Scientist: The residue that stands out at this site is an arginine on one of the target's helices, which the starting nanobody meets with both an aspartate and a phenylalanine. The target is a DUF503 domain-containing protein from Bacillota. Everything we say here about binding is inferred by computation, structures and outcomes alike; none of it is observed. These are the starting sequences, each numbered sequentially from its first residue.

Target: MITAICNIEIYIYESNSLKDKRKVIKSLMNRIRERYNVSVSETDYNEKWNRAVISVAHVSNSRVLGEQIIDKVIDFIEKDGRVEITNTERMTY
Starting nanobody: QVQLQESGGGLVQAGGSLRLSCAASGSPVSTSVMTWYRQAPGKQREWVATMDDDGILFYASSVEGRFTLSRDNAKNTVYLQMNSLKPEDTAVYYCNLANDAGKYWGQGTQVTVSS

Structure prediction before any mutation:
Amino acid sequence: MITAICNIEIYIYESNSLKDKRKVIKSLMNRIRERYNVSVSETDYNEKWNRAVISVAHVSNSRVLGEQIIDKVIDFIEKDGRVEITNTERMTY
Amino acid sequence: QVQLQESGGGLVQAGGSLRLSCAASGSPVSTSVMTWYRQAPGKQREWVATMDDDGILFYASSVEGRFTLSRDNAKNTVYLQMNSLKPEDTAVYYCNLANDAGKYWGQGTQVTVSS
Repeated sequence: MITAICNIEIYIYESNSLKDKRKVIKSLMNRIRERYNVSVSETDYNEKWNRAVISVAHVSNSRVLGEQIIDKVIDFIEKDGRVEITNTERMTY
Repeated sequence: QVQLQESGGGLVQAGGSLRLSCAASGSPVSTSVMTWYRQAPGKQREWVATMDDDGILFYASSVEGRFTLSRDNAKNTVYLQMNSLKPEDTAVYYCNLANDAGKYWGQGTQVTVSS
């Protein structure tokens, strides 16, 4: 059993309040959940206006599948012009 | 090779309108994420609007209701219709194309809104 995890730090370009950030983050996480078989949550900088960490997890019997799904989620976030990825941290258990 | 050319910028009075164009080659706009950014002198680059590869539209709060993003797949071009322009909209506007291979930038088009 393989648990693939990625912590994805992002900058939110247009944000003047926690309300603005939360709209973007909620939209992004919902679109990830709709497309990929992953658990996703905001796990750091919850009180910051223009930063967040989105954490993604996938459980399977395949390391390769887990890595591919994480790659697809990172690519999906990278394409979103509202945000910029500033760091990624991968873990496998 | 993906290339982007912005056009349609210029000088306009406050309250006026402009339509920016971003003509792409080397990748279809219809399967790419298309984003407009802007940068005023001495300021950080600012996100303006995004059309994702499913055609879903997102706008910065400062432009929502005034700007409209659209595309013409036959011309491989995206448009930014800018209405009710304000002096604060003065900036160089950049088009960005993101696909599976990477992100690509145009050279920008100047928009100047006078009071």

Colleague: That arginine is target Arg31. In the modelled complex, binder Asp52 forms a salt bridge with it and binder Phe58 lies against it, both from CDR2. Nearby are target Arg35, on the same helix, and Arg82, in a loop. Lys79 sits at the other end of the site, facing CDR3, where binder Asp100 pairs with it. There is acid too: binder Ser61 hydrogen-bonds to target Glu14.

Scientist: Take this starting design as the reference. The first substitution is N99K, in CDR3, where Asn99 only grazes target Lys79. What is the expected affinity change for the variant?

Colleague: A decrease. The model no longer settles on a trustworthy placement, so there are no new contacts to read. The likely reason is charge: a lysine here sits close to another lysine. The reference stays as it was.

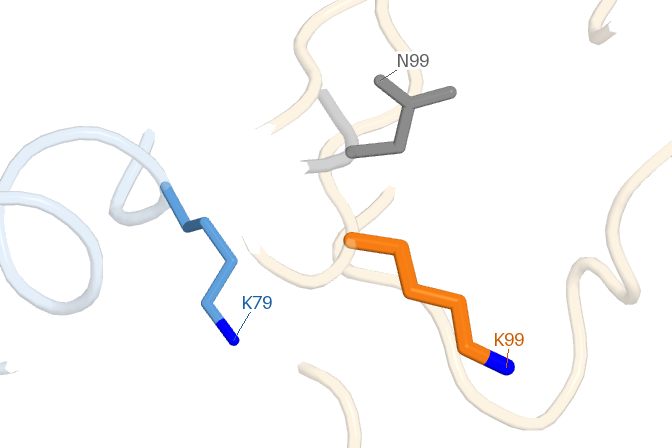
N99K in close-up, with the old side chain in gray, the new one in orange and target Lys79 in blue. Here and below, any dashes link polar atoms that lie close in one sampled model; a bond that most other predictions lack is treated as absent in the text.

Scientist: Next is T35A/F58N. Thr35, in CDR1, rests on target Gly81, and Phe58 covers target Arg31 and Arg82. Would you be able to tell me whether this damages the interface between binder and target?

Colleague: Yes, binding likely suffers, and badly. No reliable interface is predicted. Both replacements are smaller than what they replace, so lost contact surface is a plausible cause, but the pair can't be split. The reference is unchanged.

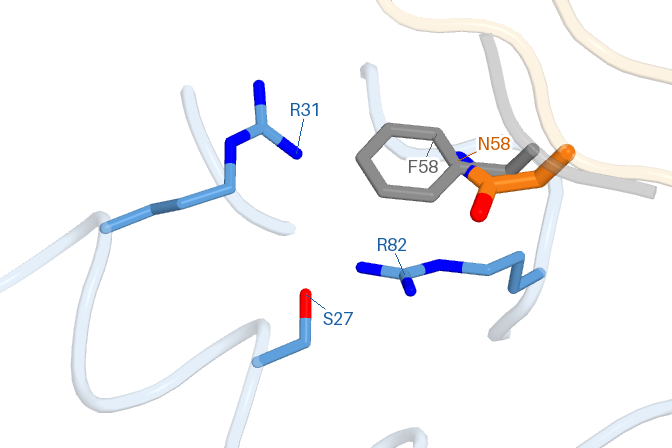
F58N in close-up, with target Ser27, Arg31 and Arg82.

Scientist: What about T35Y/D100N? Thr35 still rests on Gly81. Asp100, in CDR3, has its salt bridge with target Lys79, though it also lies near the like-charged target Asp75. Is binding lost?

Colleague: Yes, a steep decline is predicted, with no dependable pose. Asparagine has no charge to offer Lys79, which may matter, but the bulkier Tyr35 arrives at the same time and could be equally responsible. We keep the reference.

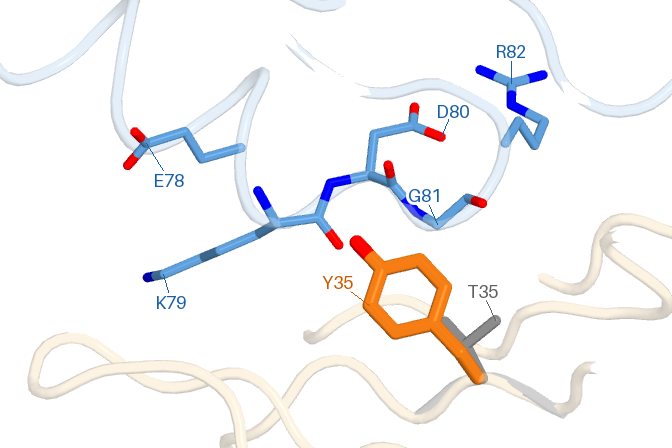
T35Y laid onto the earlier design's pose, with target Glu78, Lys79, Asp80, Gly81 and Arg82.

Scientist: Now I56W/A98G. Ile56, in CDR2, has no steady contact with the target, while Ala98, in CDR3, sits against Lys79. What is the expected affinity change for this variant?

Colleague: A large decrease. The model can't place the variant with any confidence, so the contacts don't explain the result or say which substitution is at fault. The reference holds.

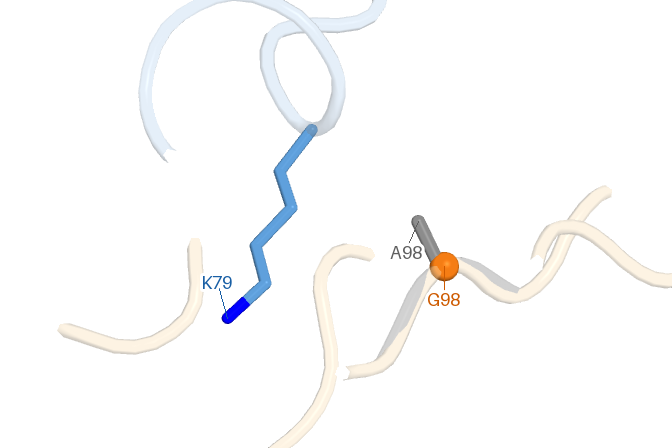
A98G laid onto the earlier design's pose, with target Lys79.

Scientist: The next variant is T50N/F58D, both in CDR2. Thr50 just brushes target Gly81 and Arg82, and Phe58 covers Arg31 and Arg82. Does this one damage the interface?

Colleague: No, it likely benefits binding, by a plain margin. Asn50's side chain now hydrogen-bonds to the backbone of Gly81 and lies against Arg82. Asp58 forms salt bridges with target Lys23 and Arg82. Around them, Asp53 pairs with Arg35 and Asp54 with Arg31, while Tyr37 and Trp47 each give up a packing contact. An acid among so many basic residues is the likely gain, though the credit belongs to the pair. Both substitutions are carried forward, and this variant is the new reference.

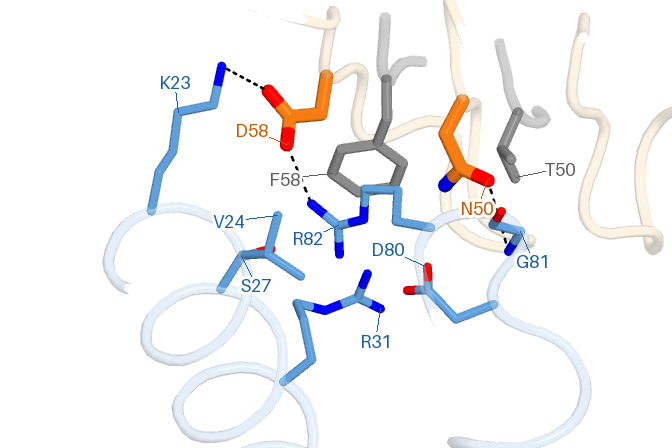
T50N and F58D in close-up, with target Lys23, Val24, Ser27, Arg31, Asp80, Gly81 and Arg82.

Scientist: On that reference, D58P/D100Q. Asp58 has the salt bridges you just described, and Asp100 has its own with Lys79. Is binding lost?

Colleague: Yes, binding is predicted to fall a long way, and no convincing pose comes out. Each substitution removes a negative charge that was paired with a basic target residue, which probably explains much of it. How the loss divides between them is unknown. The reference stays.

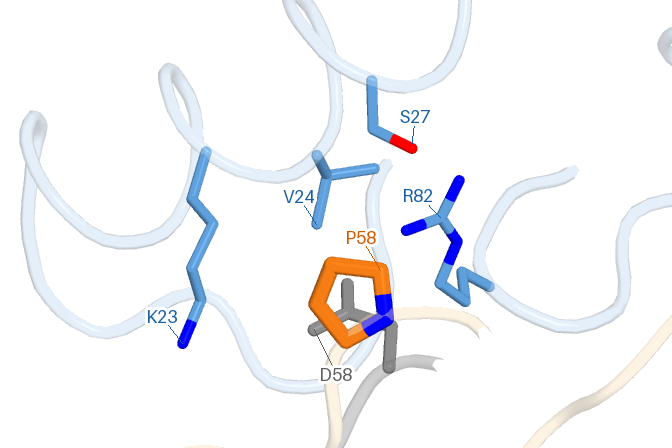
D58P in close-up, with target Lys23, Val24, Ser27 and Arg82.

Scientist: Then D54Y, alone. Asp54, in CDR2, has salt bridges with both Arg31 and Arg35. What is the expected affinity change?

Colleague: None to speak of. Tyr54 lies against Arg35 instead. Asp52 picks up a salt bridge with Arg35, and Asp58 exchanges Lys23 for Arg31. Presumably the aromatic contact and the rearranged acids make up for the lost charge. With no predicted advantage, the substitution isn't adopted.

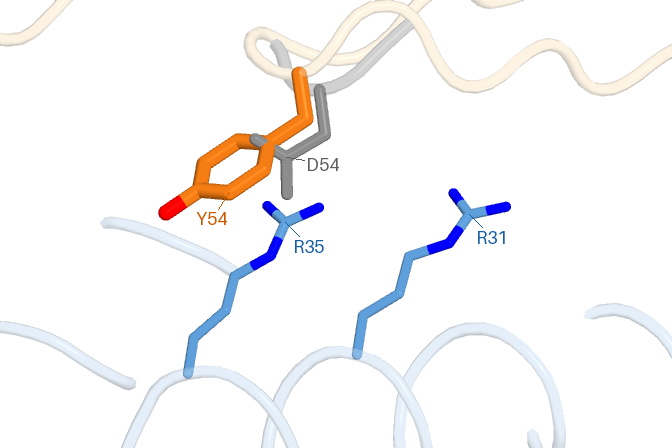
D54Y in close-up, with target Arg31 and Arg35.

Scientist: D52E/A98D is next. Asp52 has its salt bridge with Arg31, and Ala98 sits against Lys79. Would you be able to tell me whether that damages the interface?

Colleague: Yes, binding likely suffers heavily, and the predicted pose can't be trusted. Glutamate keeps the charge at 52 but is longer, and Asp98 puts an acid near a lysine, so charge alone doesn't account for the result. I can't assign it to either substitution. The reference remains.

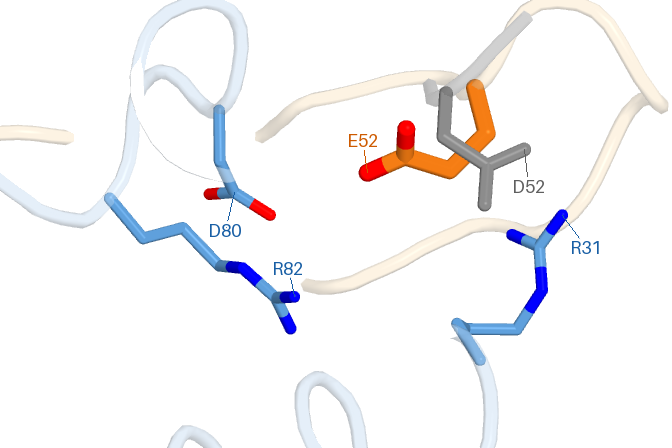
D52E laid onto the earlier design's pose, with target Arg31, Asp80 and Arg82.

Scientist: Now A98M by itself, so Ala98's contact with Lys79 is the only one directly at stake. Is binding lost?

Colleague: Yes, a sharp decline is predicted, again without a clear pose. Being a single substitution, it points straight at position 98. Methionine is much larger than alanine, so lack of room is the likely reason. The reference is kept.

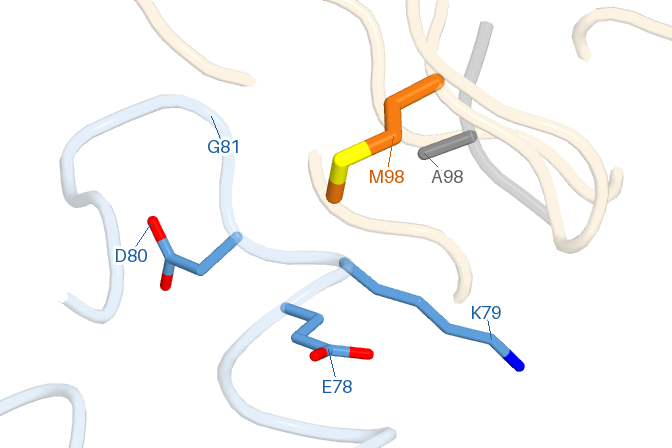
A98M in close-up, with target Glu78, Lys79, Asp80 and Gly81.

Scientist: N50T/N99D puts threonine back at 50. Asn50 hydrogen-bonds to Gly81's backbone and lies against Arg82, and Asn99 only skims Lys79. What is the expected affinity change?

Colleague: A large decrease, with no interface the model stands behind. Losing asparagine's contacts at 50 is one candidate cause, but the change at 99 hasn't been separated from it. The reference doesn't move.

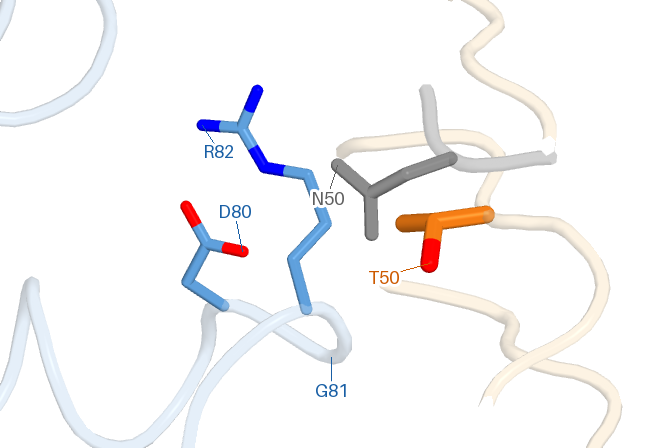
N50T in close-up, with target Asp80, Gly81 and Arg82.

Scientist: V33M/D53Q next. Val33, in CDR1, sits against Lys79. Asp53, in CDR2, forms salt bridges with Arg35 and Lys79. Does the variant damage the interface?

Colleague: Yes, binding likely drops severely, and the pose is unreliable. Glutamine is neutral, so it can't replace Asp53's salt bridges; that is a reasonable suspicion, but Met33 is also new. The reference stands.

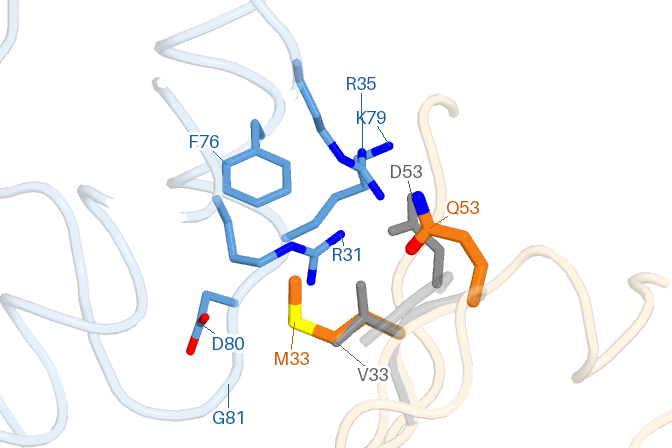
V33M and D53Q laid onto the earlier design's pose, with target Arg31, Arg35, Phe76, Lys79, Asp80 and Gly81.

Scientist: Back to position 54, with D54W alone. Asp54 still pairs with Arg31 and Arg35. Is binding lost?

Colleague: No, a plain gain is predicted. Trp54 lies against Arg35, Asp52 adds a salt bridge with Arg35, and Asp58 takes up Arg31 while releasing Lys23. Those are the same changes listed for tyrosine, so the contacts don't explain why tryptophan does better; its larger aromatic surface may be the difference. D54W joins T50N and F58D in the new reference.

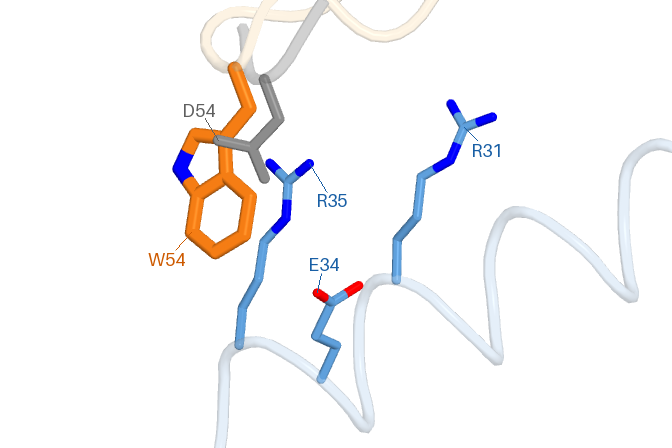
D54W in close-up, with target Arg31, Glu34 and Arg35.

Scientist: On that, L57F/Y59Q, both in CDR2. Leu57 barely reaches Arg31, and Tyr59 barely reaches Lys23. What is the expected affinity change for the variant?

Colleague: A decrease. Phe57 still only grazes Arg31, while Gln59 makes a hydrogen bond to Lys23 through its own backbone. Elsewhere, Asn50 turns from Gly81's backbone to Arg31, and Trp47 loses its packing on target Tyr13. With contacts both gained and lost, the cause isn't clear. The reference is unchanged.

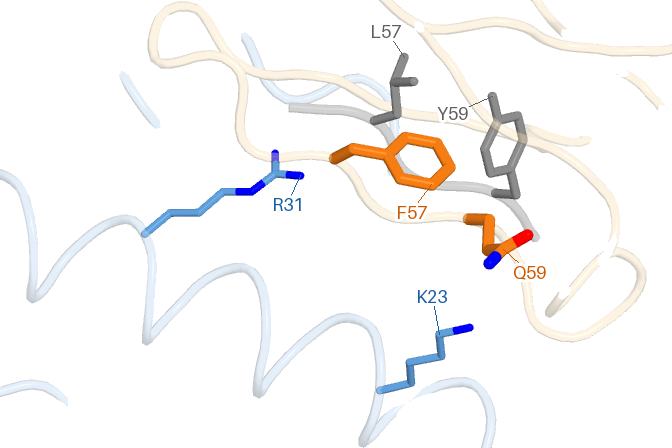
L57F and Y59Q in close-up, with target Lys23 and Arg31.

Scientist: D58F is a single substitution that restores the original phenylalanine. Asp58 now has salt bridges with Arg31 and Arg82. Would you be able to tell me whether the change damages the interface?

Colleague: Yes, binding likely suffers greatly, and no credible pose is returned. Phenylalanine can't form those salt bridges, which is the probable reason. It also isolates position 58: in this reference, the aspartate matters. It stays.

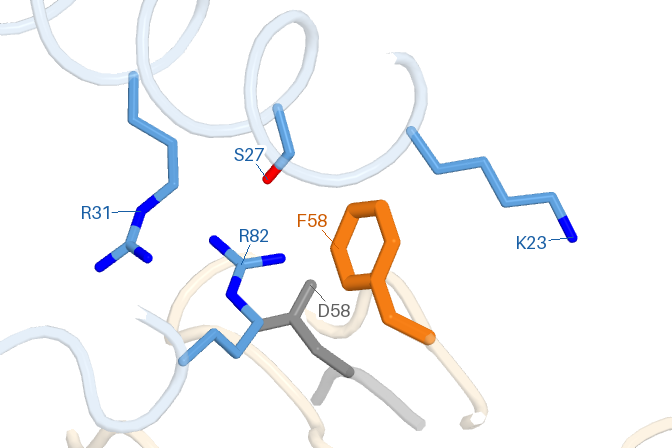
D58F in close-up, with target Lys23, Ser27, Arg31 and Arg82.

Scientist: N99D returns, this time without N50T. Asn99 still only skims Lys79. Is binding lost?

Colleague: No, it's predicted to be preserved, at about the same level. Asp99 touches Lys79 as lightly as asparagine did and forms no salt bridge, so a small effect makes sense. It isn't taken up, but it does cast more suspicion on N50T in the earlier pair, allowing for the different reference.

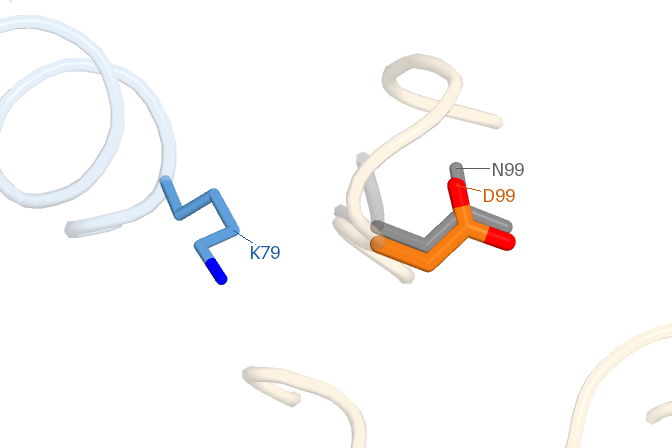
N99D in close-up, with target Lys79.

Scientist: N50T/D100N, then. Asn50 has its hydrogen bond to Gly81's backbone and its contact with Arg82; Asp100 has its salt bridge with Lys79. What is the expected affinity change?

Colleague: A large decrease, with nothing dependable in the predicted pose. The variant gives up asparagine at 50 and a charge at 100, and either loss could contribute. The reference holds.

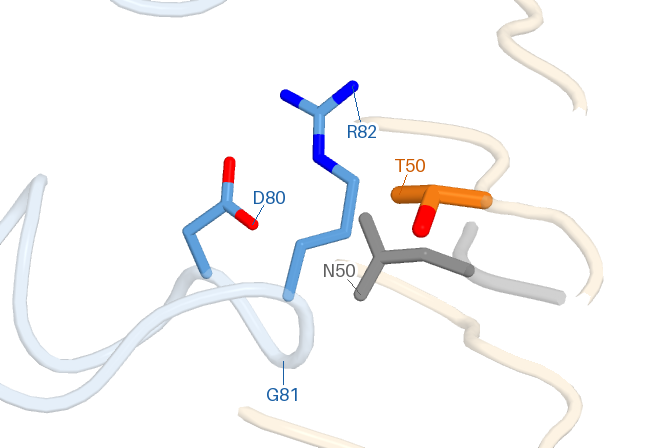
N50T in close-up, with target Asp80, Gly81 and Arg82.

Scientist: I56W/A98G again, now on the reference carrying T50N, F58D and D54W. Here Ile56 does sit against Arg31, and Ala98 against Lys79. Does the pair damage the interface?

Colleague: No, it likely benefits binding, plainly. Trp56 spreads over target Asn30, Arg31 and Glu34, and its backbone hydrogen-bonds to Arg31. Gly98 just touches Lys79. Asn50 gains a hydrogen bond to Arg31, though Thr35 and Tyr37 lose their packing on Gly81. Tryptophan's broad surface is the likely contributor, but the two substitutions remain unseparated. The same pair fared very badly on the starting design, so its value seems to depend on the surrounding residues. Both are carried forward.

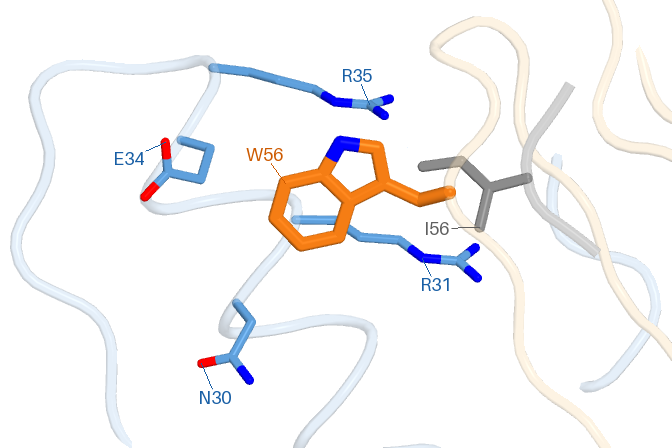
I56W in close-up, with target Asn30, Arg31, Glu34 and Arg35.

Scientist: On the updated reference, D52E/L57K. Asp52 has salt bridges with Arg31 and Arg35, and Leu57 barely reaches Arg31. Is binding lost?

Colleague: Yes, a severe decline is predicted, and the pose is not one to rely on. Lys57 brings positive charge towards an arginine, a likely problem, but Glu52 changes alongside it. The reference stays.

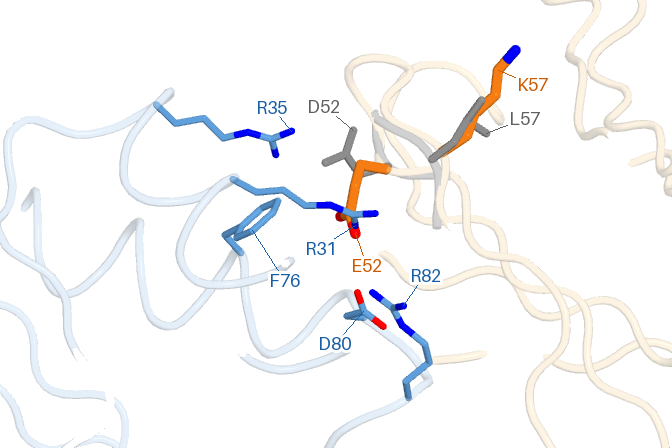
D52E and L57K laid onto the earlier design's pose, with target Arg31, Arg35, Phe76, Asp80 and Arg82.

Scientist: So which design is best overall?

Colleague: The reference with T50N, F58D, D54W, I56W and A98G. It is predicted to bind far better than the starting design, through a confidently modelled interface.

Final nanobody: QVQLQESGGGLVQAGGSLRLSCAASGSPVSTSVMTWYRQAPGKQREWVANMDDWGWLDYASSVEGRFTLSRDNAKNTVYLQMNSLKPEDTAVYYCNLGNDAGKYWGQGTQVTVSS

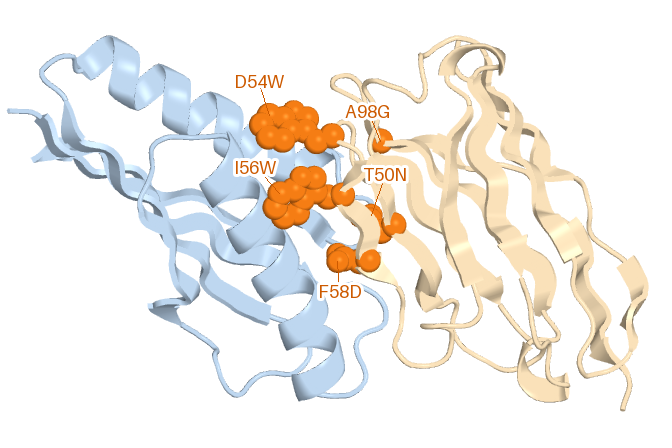
The whole final complex, with the target in pale blue, the binder in pale orange and the side chains that differ from the start as orange spheres.

Scientist: What does this target want from a binder?

Colleague: Acids in CDR2, above all, to meet its arginines. The predictions favor aspartate at 58, where phenylalanine alone undoes the gain and asparagine and proline fail in pairs. Asp52 and Asp53 pair with Arg31 and Arg35. Their replacements, glutamate and glutamine, did badly, but only in company, so keeping both aspartates is the cautious choice.

Scientist: And the tryptophans?

Colleague: Large aromatics suit the helix around Arg31 and Arg35. Tryptophan at 54 is favored on its own evidence, with tyrosine merely neutral. Tryptophan at 56 is favored only together with Gly98, and only on the later reference. At 50, asparagine looks better than threonine, though never tested alone.

Scientist: What about the side facing Lys79?

Colleague: Keep Asp100 for its salt bridge; every neutral replacement did badly, though always beside another substitution. Keep position 98 small, since methionine alone is predicted to be very harmful. At 99, avoid lysine; asparagine and aspartate look equivalent. Val33 and Thr35 are best left alone, as their replacements failed, but only in pairs. More broadly, avoid adding positive charge near these basic residues, and retest a failed pair once its surroundings change.